# Reading a minibinder interface on a purple acid phosphatase

A tyrosine on one of the target's strands stands out at this site, because it meets both a strand and a helix of the binder. The target is a purple acid phosphatase from Panagrolaimus, possibly a single domain of it, and the binder is an 82-residue minibinder.

Target sequence: MVIAGNHENDHKNFSHFHHRFRMPGEVGGHHNNQYYSYDVGSAHFFGVSTEYYGYKNEYGTAPILSQYNWLNNDLQKANTNRGSRPWIIGYQHRPFYCSNTHCPIDEEPFIRIGDNNIPGLEPVYIKNKIDLQFWGHMHSYERFYPIANMFPQDNGQSSYTYHNAAAPAYVITGSAGCHTPKTPFGTPHPGSVFRSDDYGYTIMSVYNHTHIHLYQWSVDQHKNIDNFWITKDIGH

Starting binder: SSPWKLVGFFIISDDDDDDDERLVFFIFQNIETGIIYVLIVAMPPGDEDRIEDVADELKAIADESDEDEEEFFELLPEALES

Modelled complex:
């Protein structure tokens, strides 16, 4: 049995971290760090497990359905509070889109769109207007335009500022330097703006109710290699 | 004292433990401006003790720093390299 999510042992160093923002489970089994949410400043953060989908044959569909119901409720509540906490930002391990030659969603598209028996995650994010989702899994950095249903959403967007975006922004940030081989890139996804397999990390600055900035630092190049803003009008 | 505070960190783990990296969100606040900064790092598998050591080092940097934003984040790579 493998349980993913926040590491509870971190909590002694987390004496300053507000553990109470973590969603306690009212649904069995799912509180073992698999999905949760918490608030920090002007942002609502949430995490979901894409591994319930990847291991569907082992776990069955019940964890997917329980997570889906929890997620809809959590995001609906977050949306009622956009006046005080306008940013909704999430994380999941497996990407919906990627430009690597062996993008795992090509083999398991039901994570994004669902099938006859299970709901997909992308419709939930679009319906609830999340602002940003981070992805891991790929050992690379990749930034996308806001995307819905395979297509970038041209909303007057520049490649450097997503203002009042019509769809969630997505960032793959798995640029770990710990393992070789890296996951090579192929033909870029039509919504892909920037790709790097440099070792590095992402810094997100939540400045206020209207401005978030992100950049990728490249350890290999010792410089900032990608920058963009997510902005919105008050009340958007 | 320092305007920088490591608010906390959490590990975004996934059941895909076949040696994949873990994403760690380190959350800082500048208490003078109120701005929240999130440093997002993919860290090697099996490094739970290392993650705590990195967090302790990042906290020490934050506690002792008088630096502005640009200089503060220039100090962080040394913590992440070890």
């Amino acid at each position: 049995m493998v349980i993913a999510g926040n590491h509870e042992n971190d909590h002694k160093n987390f004496s300053h971290f507000h553990h109470r923002f973590r969603m306690p489970g009212e649904v069995g089994g799912h509180h073992n760090n698999q999905y949760y949410s918490y608030d920090v400043g002007s942002a609502h953060f949430f995490g979901v497990s894409t591994e319930y989908y990847g291991y569907k044959n082992e776990y069955g569909t019940a964890p997917i359905l329980s997570q889906y119901n929890w997620l809809n409720n959590d995001l609906q509540k977050a949306n009622t509070n956009r006046g005080s906490r306008p940013w909704i930002i999430g994380y999941q391990h497996r990407p919906f889109y990627c430009s690597n030659t062996h993008c795992p969603i090509d083999e398991e598209p039901f994570i994004r769109i669902g099938d006859n028996n299970i709901p997909g995650l992308e419709p939930v994010y679009i319906k609830n207007k999340i602002d940003l989702q981070f992805w891991g899994h790929m050992h690379s950095y990749e930034r996308f335009y806001p995307i819905a249903n395979m297509f970038p959403q041209d909303n007057g967007q520049s490649s450097y500022t997503y203002h009042n975006a019509a769809a969630p922004a997505y960032v793959i940030t798995g640029s770990a330097g710990c393992h070789t081989p890296k996951t090579p890139f192929g033909t870029p996804h039509p919504g892909s703006v920037f790709r790097s397999d440099d070792y590095g990390y992402t810094i997100m600055s939540v400045y206020n109710h209207t401005h978030i900035h992100l950049y990728q630092w490249s350890v290999d190049q010792h410089k900032n290699i990608d920058n963009f803003w997510i902005t919105k009008d008050i009340g958007h | 004292s320092s305007p920088w505070k490591l608010v906390g960190f959490f590990i975004i783990s996934d059941d895909d433990d076949d040696d994949d990296e873990r994403l760690v969100f380190f959350i800082f606040q500048n208490i003078e401006t109120g701005i929240i900064y999130v440093l997002i790092v993919a860290m090697p598998p099996g490094d739970e003790d290392r993650i705590e050591d990195v967090a302790d080092e990042l906290k020490a940097i934050a506690d002792e720093s008088d630096e502005d934003e640009e200089e503060f984040f220039e100090l962080l790579p040394e913590a992440l390299e070890s």

Every structure and binding outcome here is a computer prediction, not a measurement.

That tyrosine is the target's Tyr201. The binder's third strand pairs with the neighbouring backbone at target Thr202, Met204 and Val206, while its acidic loop lies near target Glu51 and His93. All mutations are in the binder, and each step is compared with the parent sequence, the best design up to that point.

## The strands and the second helix

Q: Does the p.Val7Ser/p.Asp16Leu/p.Ile40Asn/p.Pro44Asp variant bind the target more tightly than the parent sequence does?

A: No, it is predicted to bind less tightly. Binder Ile40 packs against target Phe134 and pairs with the Thr202 backbone. Asn40 hydrogen-bonds to target Thr173 and Thr202 but leaves the aromatic ring, while Asp44 loses proline's contact with target Cys178. Lost nonpolar packing may outweigh the removal of Asp16 from beside the target's like-charged Glu51.

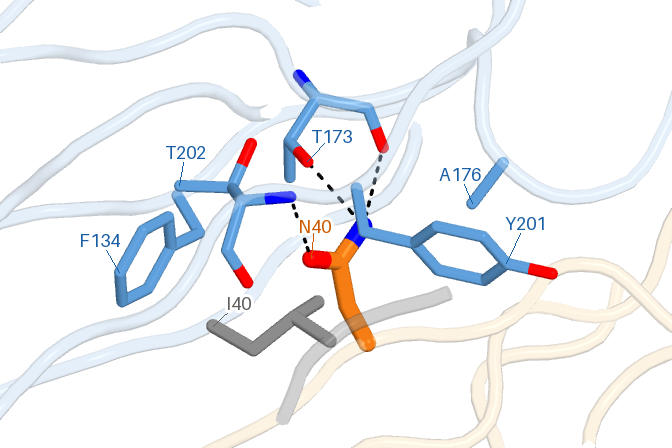
Binder p.Ile40Asn near target Phe134, Thr173 and Thr202, with the old side chain gray, the new one orange and target residues blue. In every panel, a dashed line is a polar contact in that particular model; a bond that most other predictions lack is treated as absent in the text.

Q: How does p.Phe10Val/p.Asp20Asn/p.Glu21Ile/p.Leu23Lys compare with the parent sequence in affinity?

A: The predicted affinities match closely. Val10 settles against target Tyr36 and Tyr38, and Lys23 trades packing on target Tyr91 for a hydrogen bond to the Thr173 backbone. Asn20 loses the bond to target His137, so gains and losses may cancel.

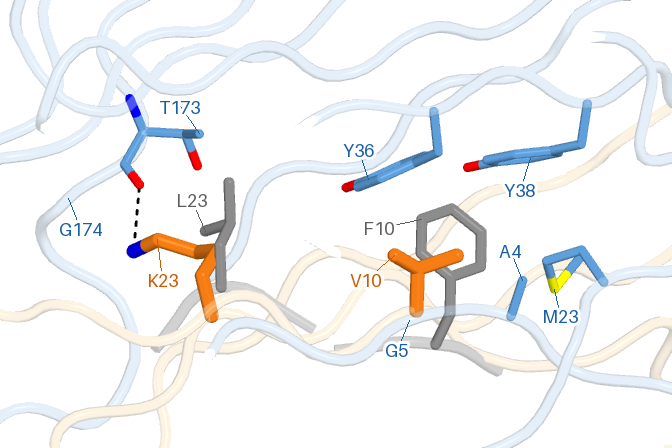
Binder p.Phe10Val/p.Leu23Lys near target Tyr36, Tyr38 and Thr173.

Q: I need a binder at least as good as the parent sequence. Does p.Phe9Leu/p.Ile35Thr/p.Val38Asp/p.Leu39Lys clear that bar?

A: No, its predicted binding falls far short, and the model cannot place it reliably. In the parent sequence, Val38 rests against target Phe45 and Met204, and Leu39 against target Tyr201 and Ile203. Burying charges on these nonpolar surfaces is probably costly, although the other two mutations may contribute.

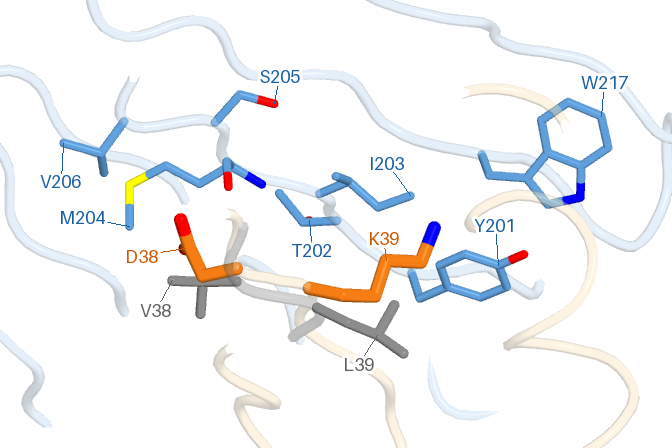
Binder p.Val38Asp/p.Leu39Lys, overlaid on the earlier pose, near target Tyr201, Ile203 and Met204.

Q: What is the expected affinity change for p.Leu80Glu?

A: A predicted decrease. Glu80 still touches target Tyr201, as leucine does, but the binder shifts. A carboxylate is probably a poorer partner for that ring than a hydrocarbon side chain.

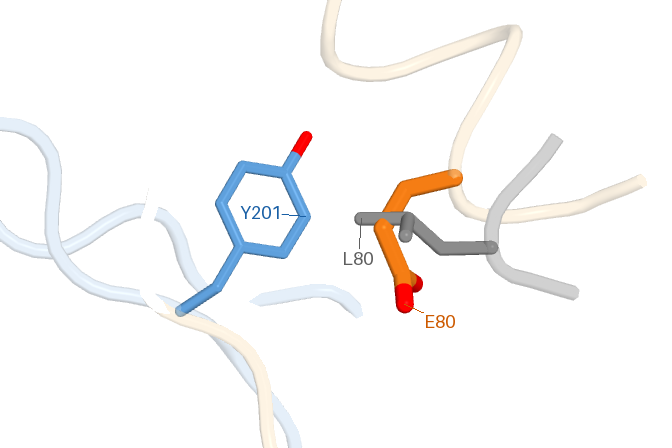
Binder p.Leu80Glu beside target Tyr201.

## The acidic loop and its flanks

Q: Is it true that p.Phe10Asn/p.Asp14Gln/p.Asp19Pro/p.Glu21Leu would leave binding unaffected?

A: Yes, predicted binding is essentially unaffected. Asn10 hydrogen-bonds to target Tyr36, and Gln14 keeps contact with target His93 while removing a negative charge near Glu51. Possibly offsetting this, Leu21 loses touch with target Ala176 and Cys178, and binder Glu69 loses its bond to target Tyr207.

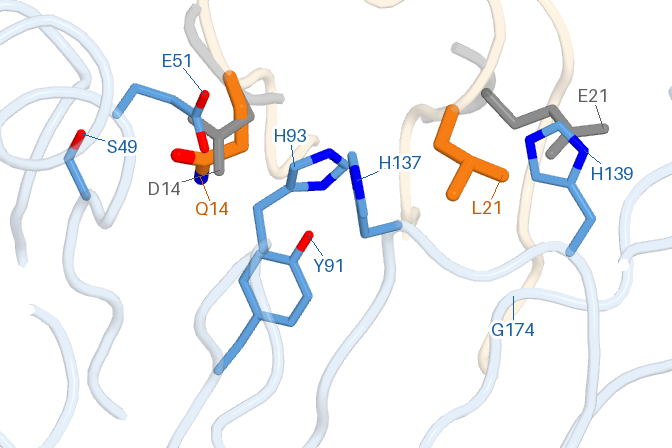
Binder p.Glu21Leu/p.Asp14Gln near target Glu51, His93 and His139.

Q: Does p.Phe9Tyr/p.Ile12Val/p.Asp14Arg/p.Glu21Leu bind more tightly than the parent sequence?

A: No, just as tightly in the model. Tyr9 pairs with the backbone of target Arg22, Val12 stays against target Tyr91, and Arg14 hydrogen-bonds to target His93 and His137. The contacts do not explain why these new bonds bring no gain.

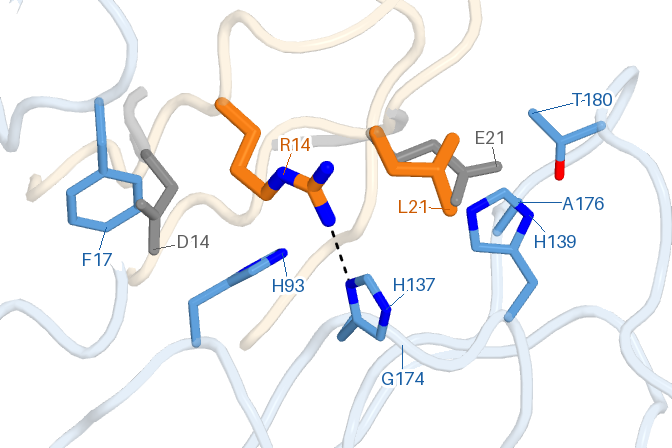
Binder p.Asp14Arg/p.Glu21Leu near target His93, His137 and His139.

Q: How does the affinity of p.Ser13Glu/p.Leu23Lys/p.Asp56Pro/p.Phe73Val compare with that of the parent sequence?

A: It is predicted to fall short, even though Glu13 forms a salt bridge with target Arg20 and Lys23 bonds to the target's Thr173 backbone. Val73 touches target Tyr215 but gives up phenylalanine's packing on Ile203. Pro56 has no stable target contact, yet proline can disrupt the helix it occupies. Either could account for the decline.

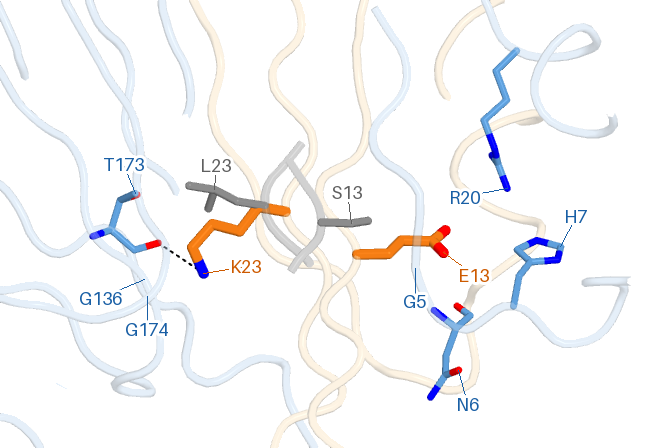
Binder p.Leu23Lys/p.Ser13Glu near target Arg20 and Thr173.

Q: Is p.Phe10Gln/p.Ile11Ser/p.Asp14His/p.Lys59Val at least as good as the parent sequence?

A: Yes, it matches it in predicted affinity. Gln10 hydrogen-bonds to target Tyr36 and Tyr38, whose hydroxyl groups can partner an amide, but His14 loses the packing on target His93. Positions 11 and 59 make no lasting contact before or after.

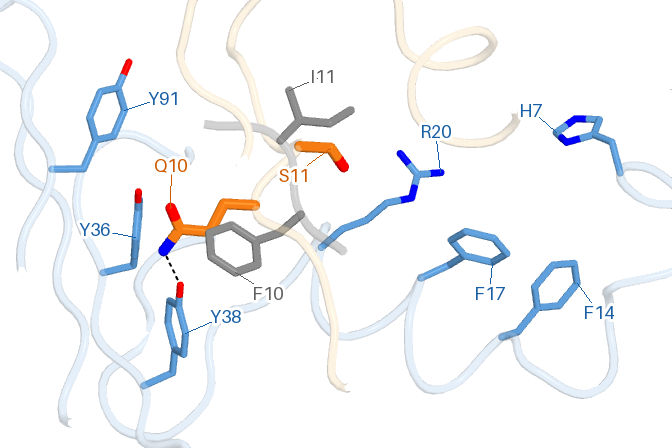
Binder p.Phe10Gln/p.Ile11Ser near target Tyr36 and Tyr38.

## Aromatic surfaces of the target

Q: What affinity change is expected for p.Pro77Phe?

A: A predicted increase. Pro77, in the binder's second helix, reaches only target Tyr201. Phenylalanine keeps that contact and extends to target Ile203, Tyr215 and Trp217. Its ring probably covers nonpolar surface that proline leaves exposed, and removing proline may also steady the helix. This variant becomes the parent sequence.

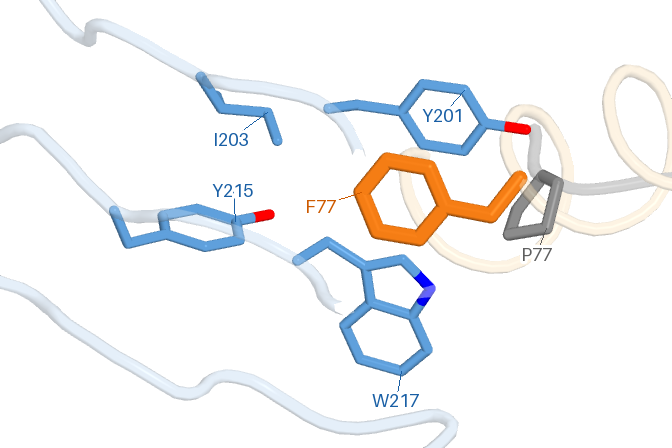
Binder p.Pro77Phe among target Tyr201, Ile203, Tyr215 and Trp217.

Q: Would p.Phe25Trp leave binding unaffected?

A: Yes, essentially, according to the prediction. On the binder's second strand, Trp25 keeps phenylalanine's contacts with target Tyr91 and Phe134 and adds Phe45. There seems to be room for the larger ring, but little reward for it.

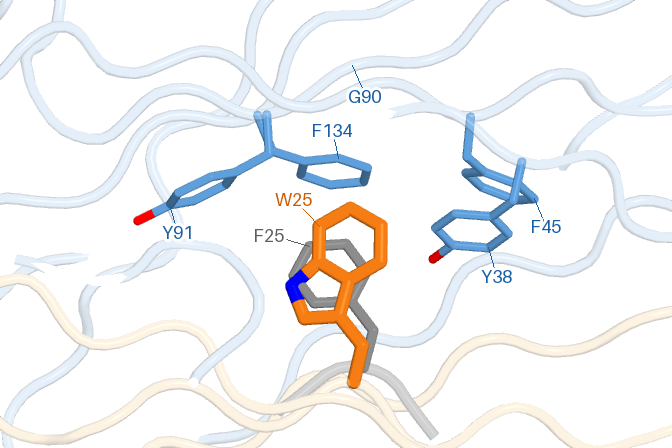
Binder p.Phe25Trp near target Phe45, Tyr91 and Phe134.

Q: Does p.Ile12Leu bind more tightly than the parent sequence?

A: No, it is modelled as binding just as tightly. Both isomers lean on target Tyr91, so the branching of this loop side chain appears to matter little.

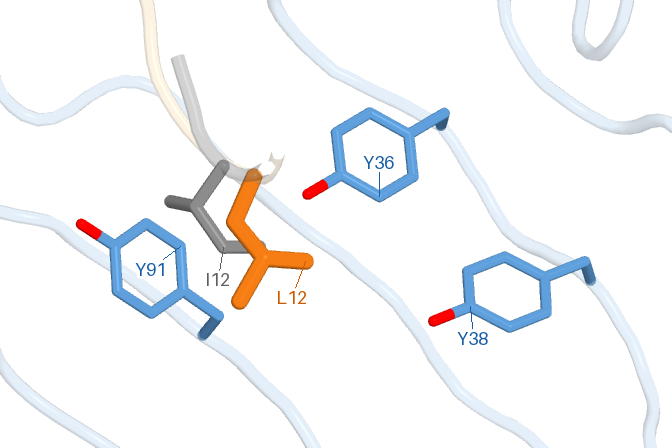
Binder p.Ile12Leu near target Tyr36, Tyr38 and Tyr91.

Q: How does p.Phe10Tyr/p.Asp19Leu/p.Leu23Val/p.Ile36Val compare with the parent sequence?

A: It is a close match in computed affinity. Tyr10 retains target Tyr36 and Tyr38 but loses Phe21 and Met23, and the shorter Val23 only grazes target Tyr91. Val36 preserves packing on target Val40 and backbone pairing with Val206, which may help the interface tolerate these losses.

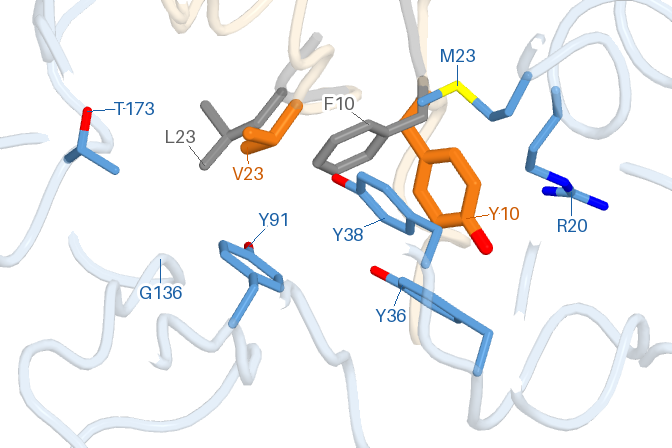
Binder p.Phe10Tyr/p.Leu23Val near target Tyr36, Tyr38 and Tyr91.

## Around target Tyr91 and His93

Q: Does p.Ile12Glu/p.Asp17Ser/p.Arg22Lys/p.Ile35Asn at least equal the parent sequence?

A: Yes, it is predicted to match it. Glu12 still packs against target Tyr91 and adds hydrogen bonds to Tyr91 and Arg20, while Asn35 stays on target Tyr207. Ser17 and Lys22 make no persistent contact. Positions 12 and 35 evidently accept polar side chains.

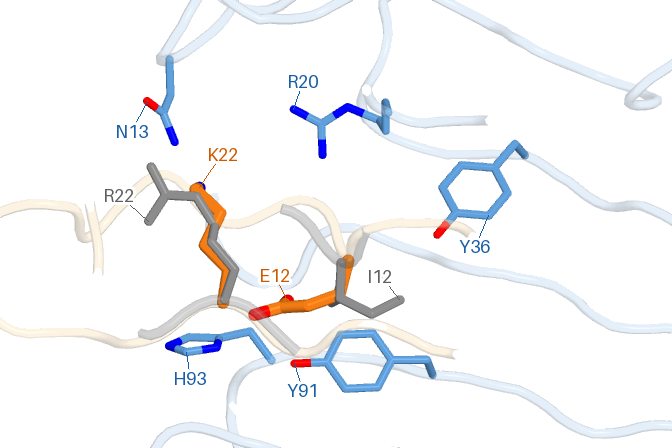
Binder p.Ile12Glu/p.Arg22Lys near target Arg20 and Tyr91.

Q: What is the expected affinity change for p.Phe10Asn/p.Ile12Val/p.Asp14Gln/p.Leu23Arg?

A: A predicted increase. Like leucine, Arg23 packs against target Tyr91, but it also hydrogen-bonds to the backbone of target Met138 and Thr173, a natural role for a long side chain tipped with donors. Gln14 leaves target His93 to bond with the backbone of Gln34 and Val48. Asn10 bonds to target Tyr38, and the Val12 backbone to target Arg20 and Tyr36.

Asn10, Val12 and Gln14 all appear in earlier neutral steps, which makes Arg23 a tempting explanation. However, the pose shifts and no variant isolates it, so the credit belongs to the set. All four mutations join Phe77 in the parent sequence.

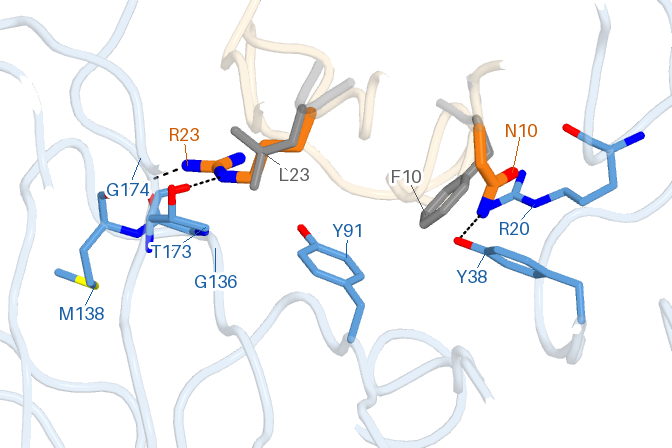
Binder p.Leu23Arg/p.Phe10Asn near target Tyr38, Tyr91, Met138 and Thr173.

Q: Is it true that p.Ser13Asp would leave binding unaffected?

A: Yes, the prediction is essentially unchanged. Where serine only brushes the target, Asp13 hydrogen-bonds to target Tyr91 and His93. Binder Asp16 and Asp17 lose contacts in return, so the loop seems to swap one set of interactions for another.

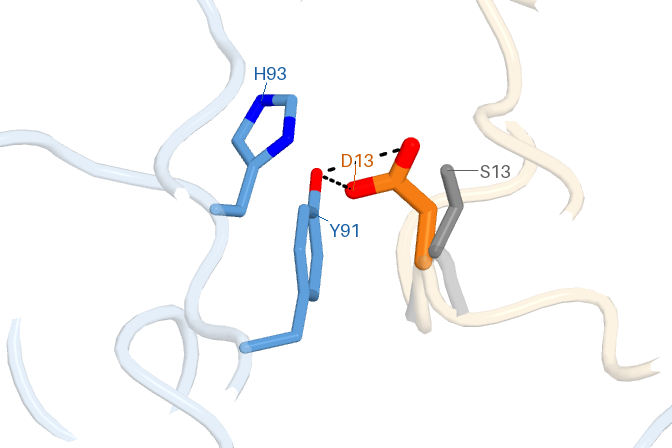
Binder p.Ser13Asp beside target Tyr91 and His93.

## The loop and the first strand

Q: Does p.Ser13Leu/p.Gln14Trp/p.Glu52Ser/p.Glu69Met bind more tightly than the parent sequence?

A: No, it is predicted to bind far less tightly. The pose changes, with Leu13 lying against the target's N-terminal segment and Trp14 against target His93. Gln14's bonds to the target backbone disappear, as do those from Asn10 to target Tyr38 and from Val12 to target Tyr36. Bulky loop residues may displace this network, though the two helix mutations cannot be excluded.

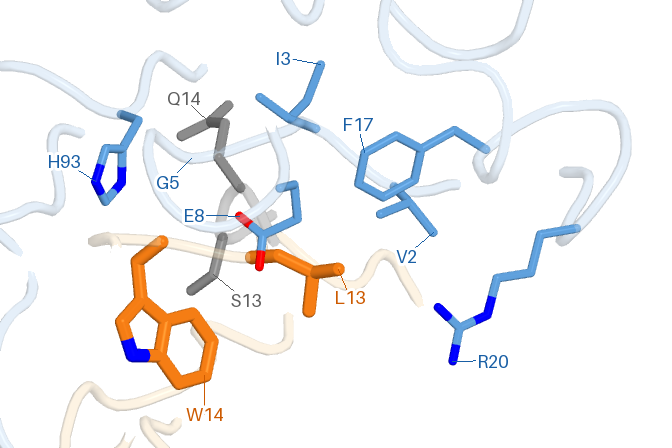
Binder p.Gln14Trp/p.Ser13Leu near target Ile3, Glu8 and His93, with the old binder overlaid on the new pose.

Q: How does p.Asp15Asn/p.Glu21Lys/p.Glu69Phe/p.Glu81Asp compare with the parent sequence?

A: Its predicted affinity is far lower. Asn15 gains a bond to target His93, but Lys21 leaves target His139 for Cys178 and Thr180, and binder Asp16 loses its bond to target Tyr59. The shorter Asp81 no longer reaches target Val219, and Phe69 finds no stable partner. Charge reversal at position 21 is one possible cause among several.

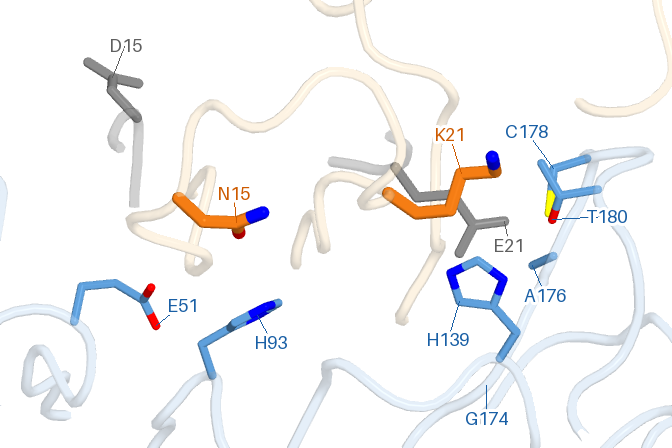
Binder p.Glu21Lys/p.Asp15Asn near target His93, His139, Cys178 and Thr180.

Q: Is p.Val7Leu at least as good as the parent sequence?

A: Yes, the two match in the model. Valine skims target Ile3 and Met23, and leucine skims target Arg22, Pro24 and Val40. Neither packs firmly, which probably explains the lack of effect.

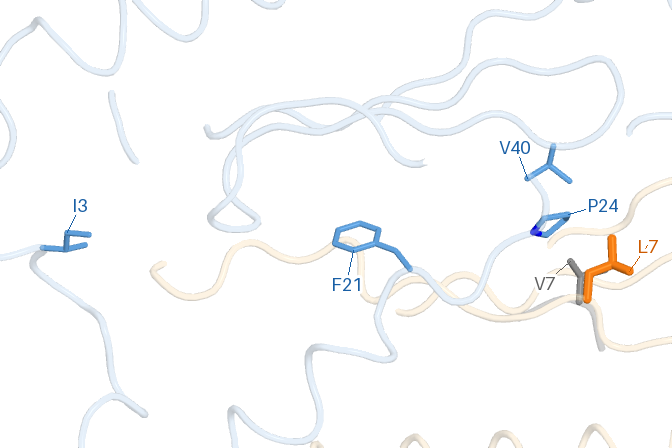
Binder p.Val7Leu near target Ile3, Pro24 and Val40.

## What the target wants

The best design carries p.Phe10Asn/p.Ile12Val/p.Asp14Gln/p.Leu23Arg/p.Pro77Phe. It is predicted to bind far better than the starting design, with a confidently modelled interface.

Final binder: SSPWKLVGFNIVSQDDDDDDERRVFFIFQNIETGIIYVLIVAMPPGDEDRIEDVADELKAIADESDEDEEEFFELLFEALES

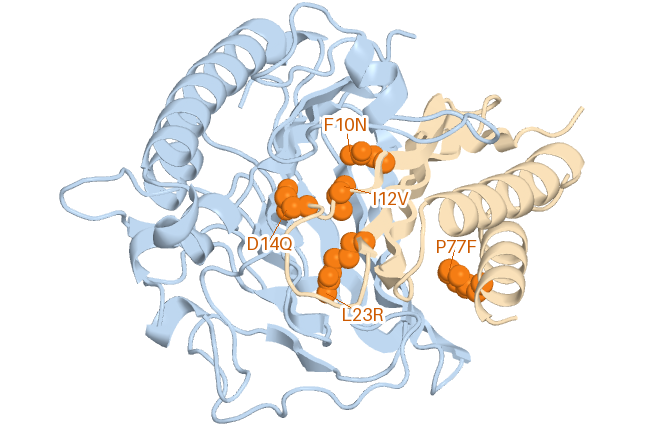
The final complex, with the target pale blue, the binder pale orange and side chains that differ from the start as orange spheres.

The predictions favor a hydrophobic core built on strand pairing. Binder positions 36, 38 and 40 bond to the target's backbone, and nonpolar side chains at 38, 39 and 40 cover target Phe45, Ile203 and Phe134. Position 25 takes either phenylalanine or tryptophan. On the second helix, Phe73, Phe77 and Leu80 cover the patch around target Tyr201, with Phe77 the one gain traced to a single mutation.

Near target Tyr91, the predictions favor Asn10, Gln14 and Arg23 together with Val12, the polar side chains bonding to target Tyr38 and to the target's backbone. Binder positions 7, 12 and 35 tolerate substitution, and extra hydrogen bonds alone do not ensure a gain.

The predictions disfavor glutamate at binder position 80. Less certainly, because these mutations come in groups, they argue against charged or polar residues at 38 to 40, proline at 56, a small side chain at 73, bulky hydrophobic residues at 13 and 14 or at 69, and lysine at 21.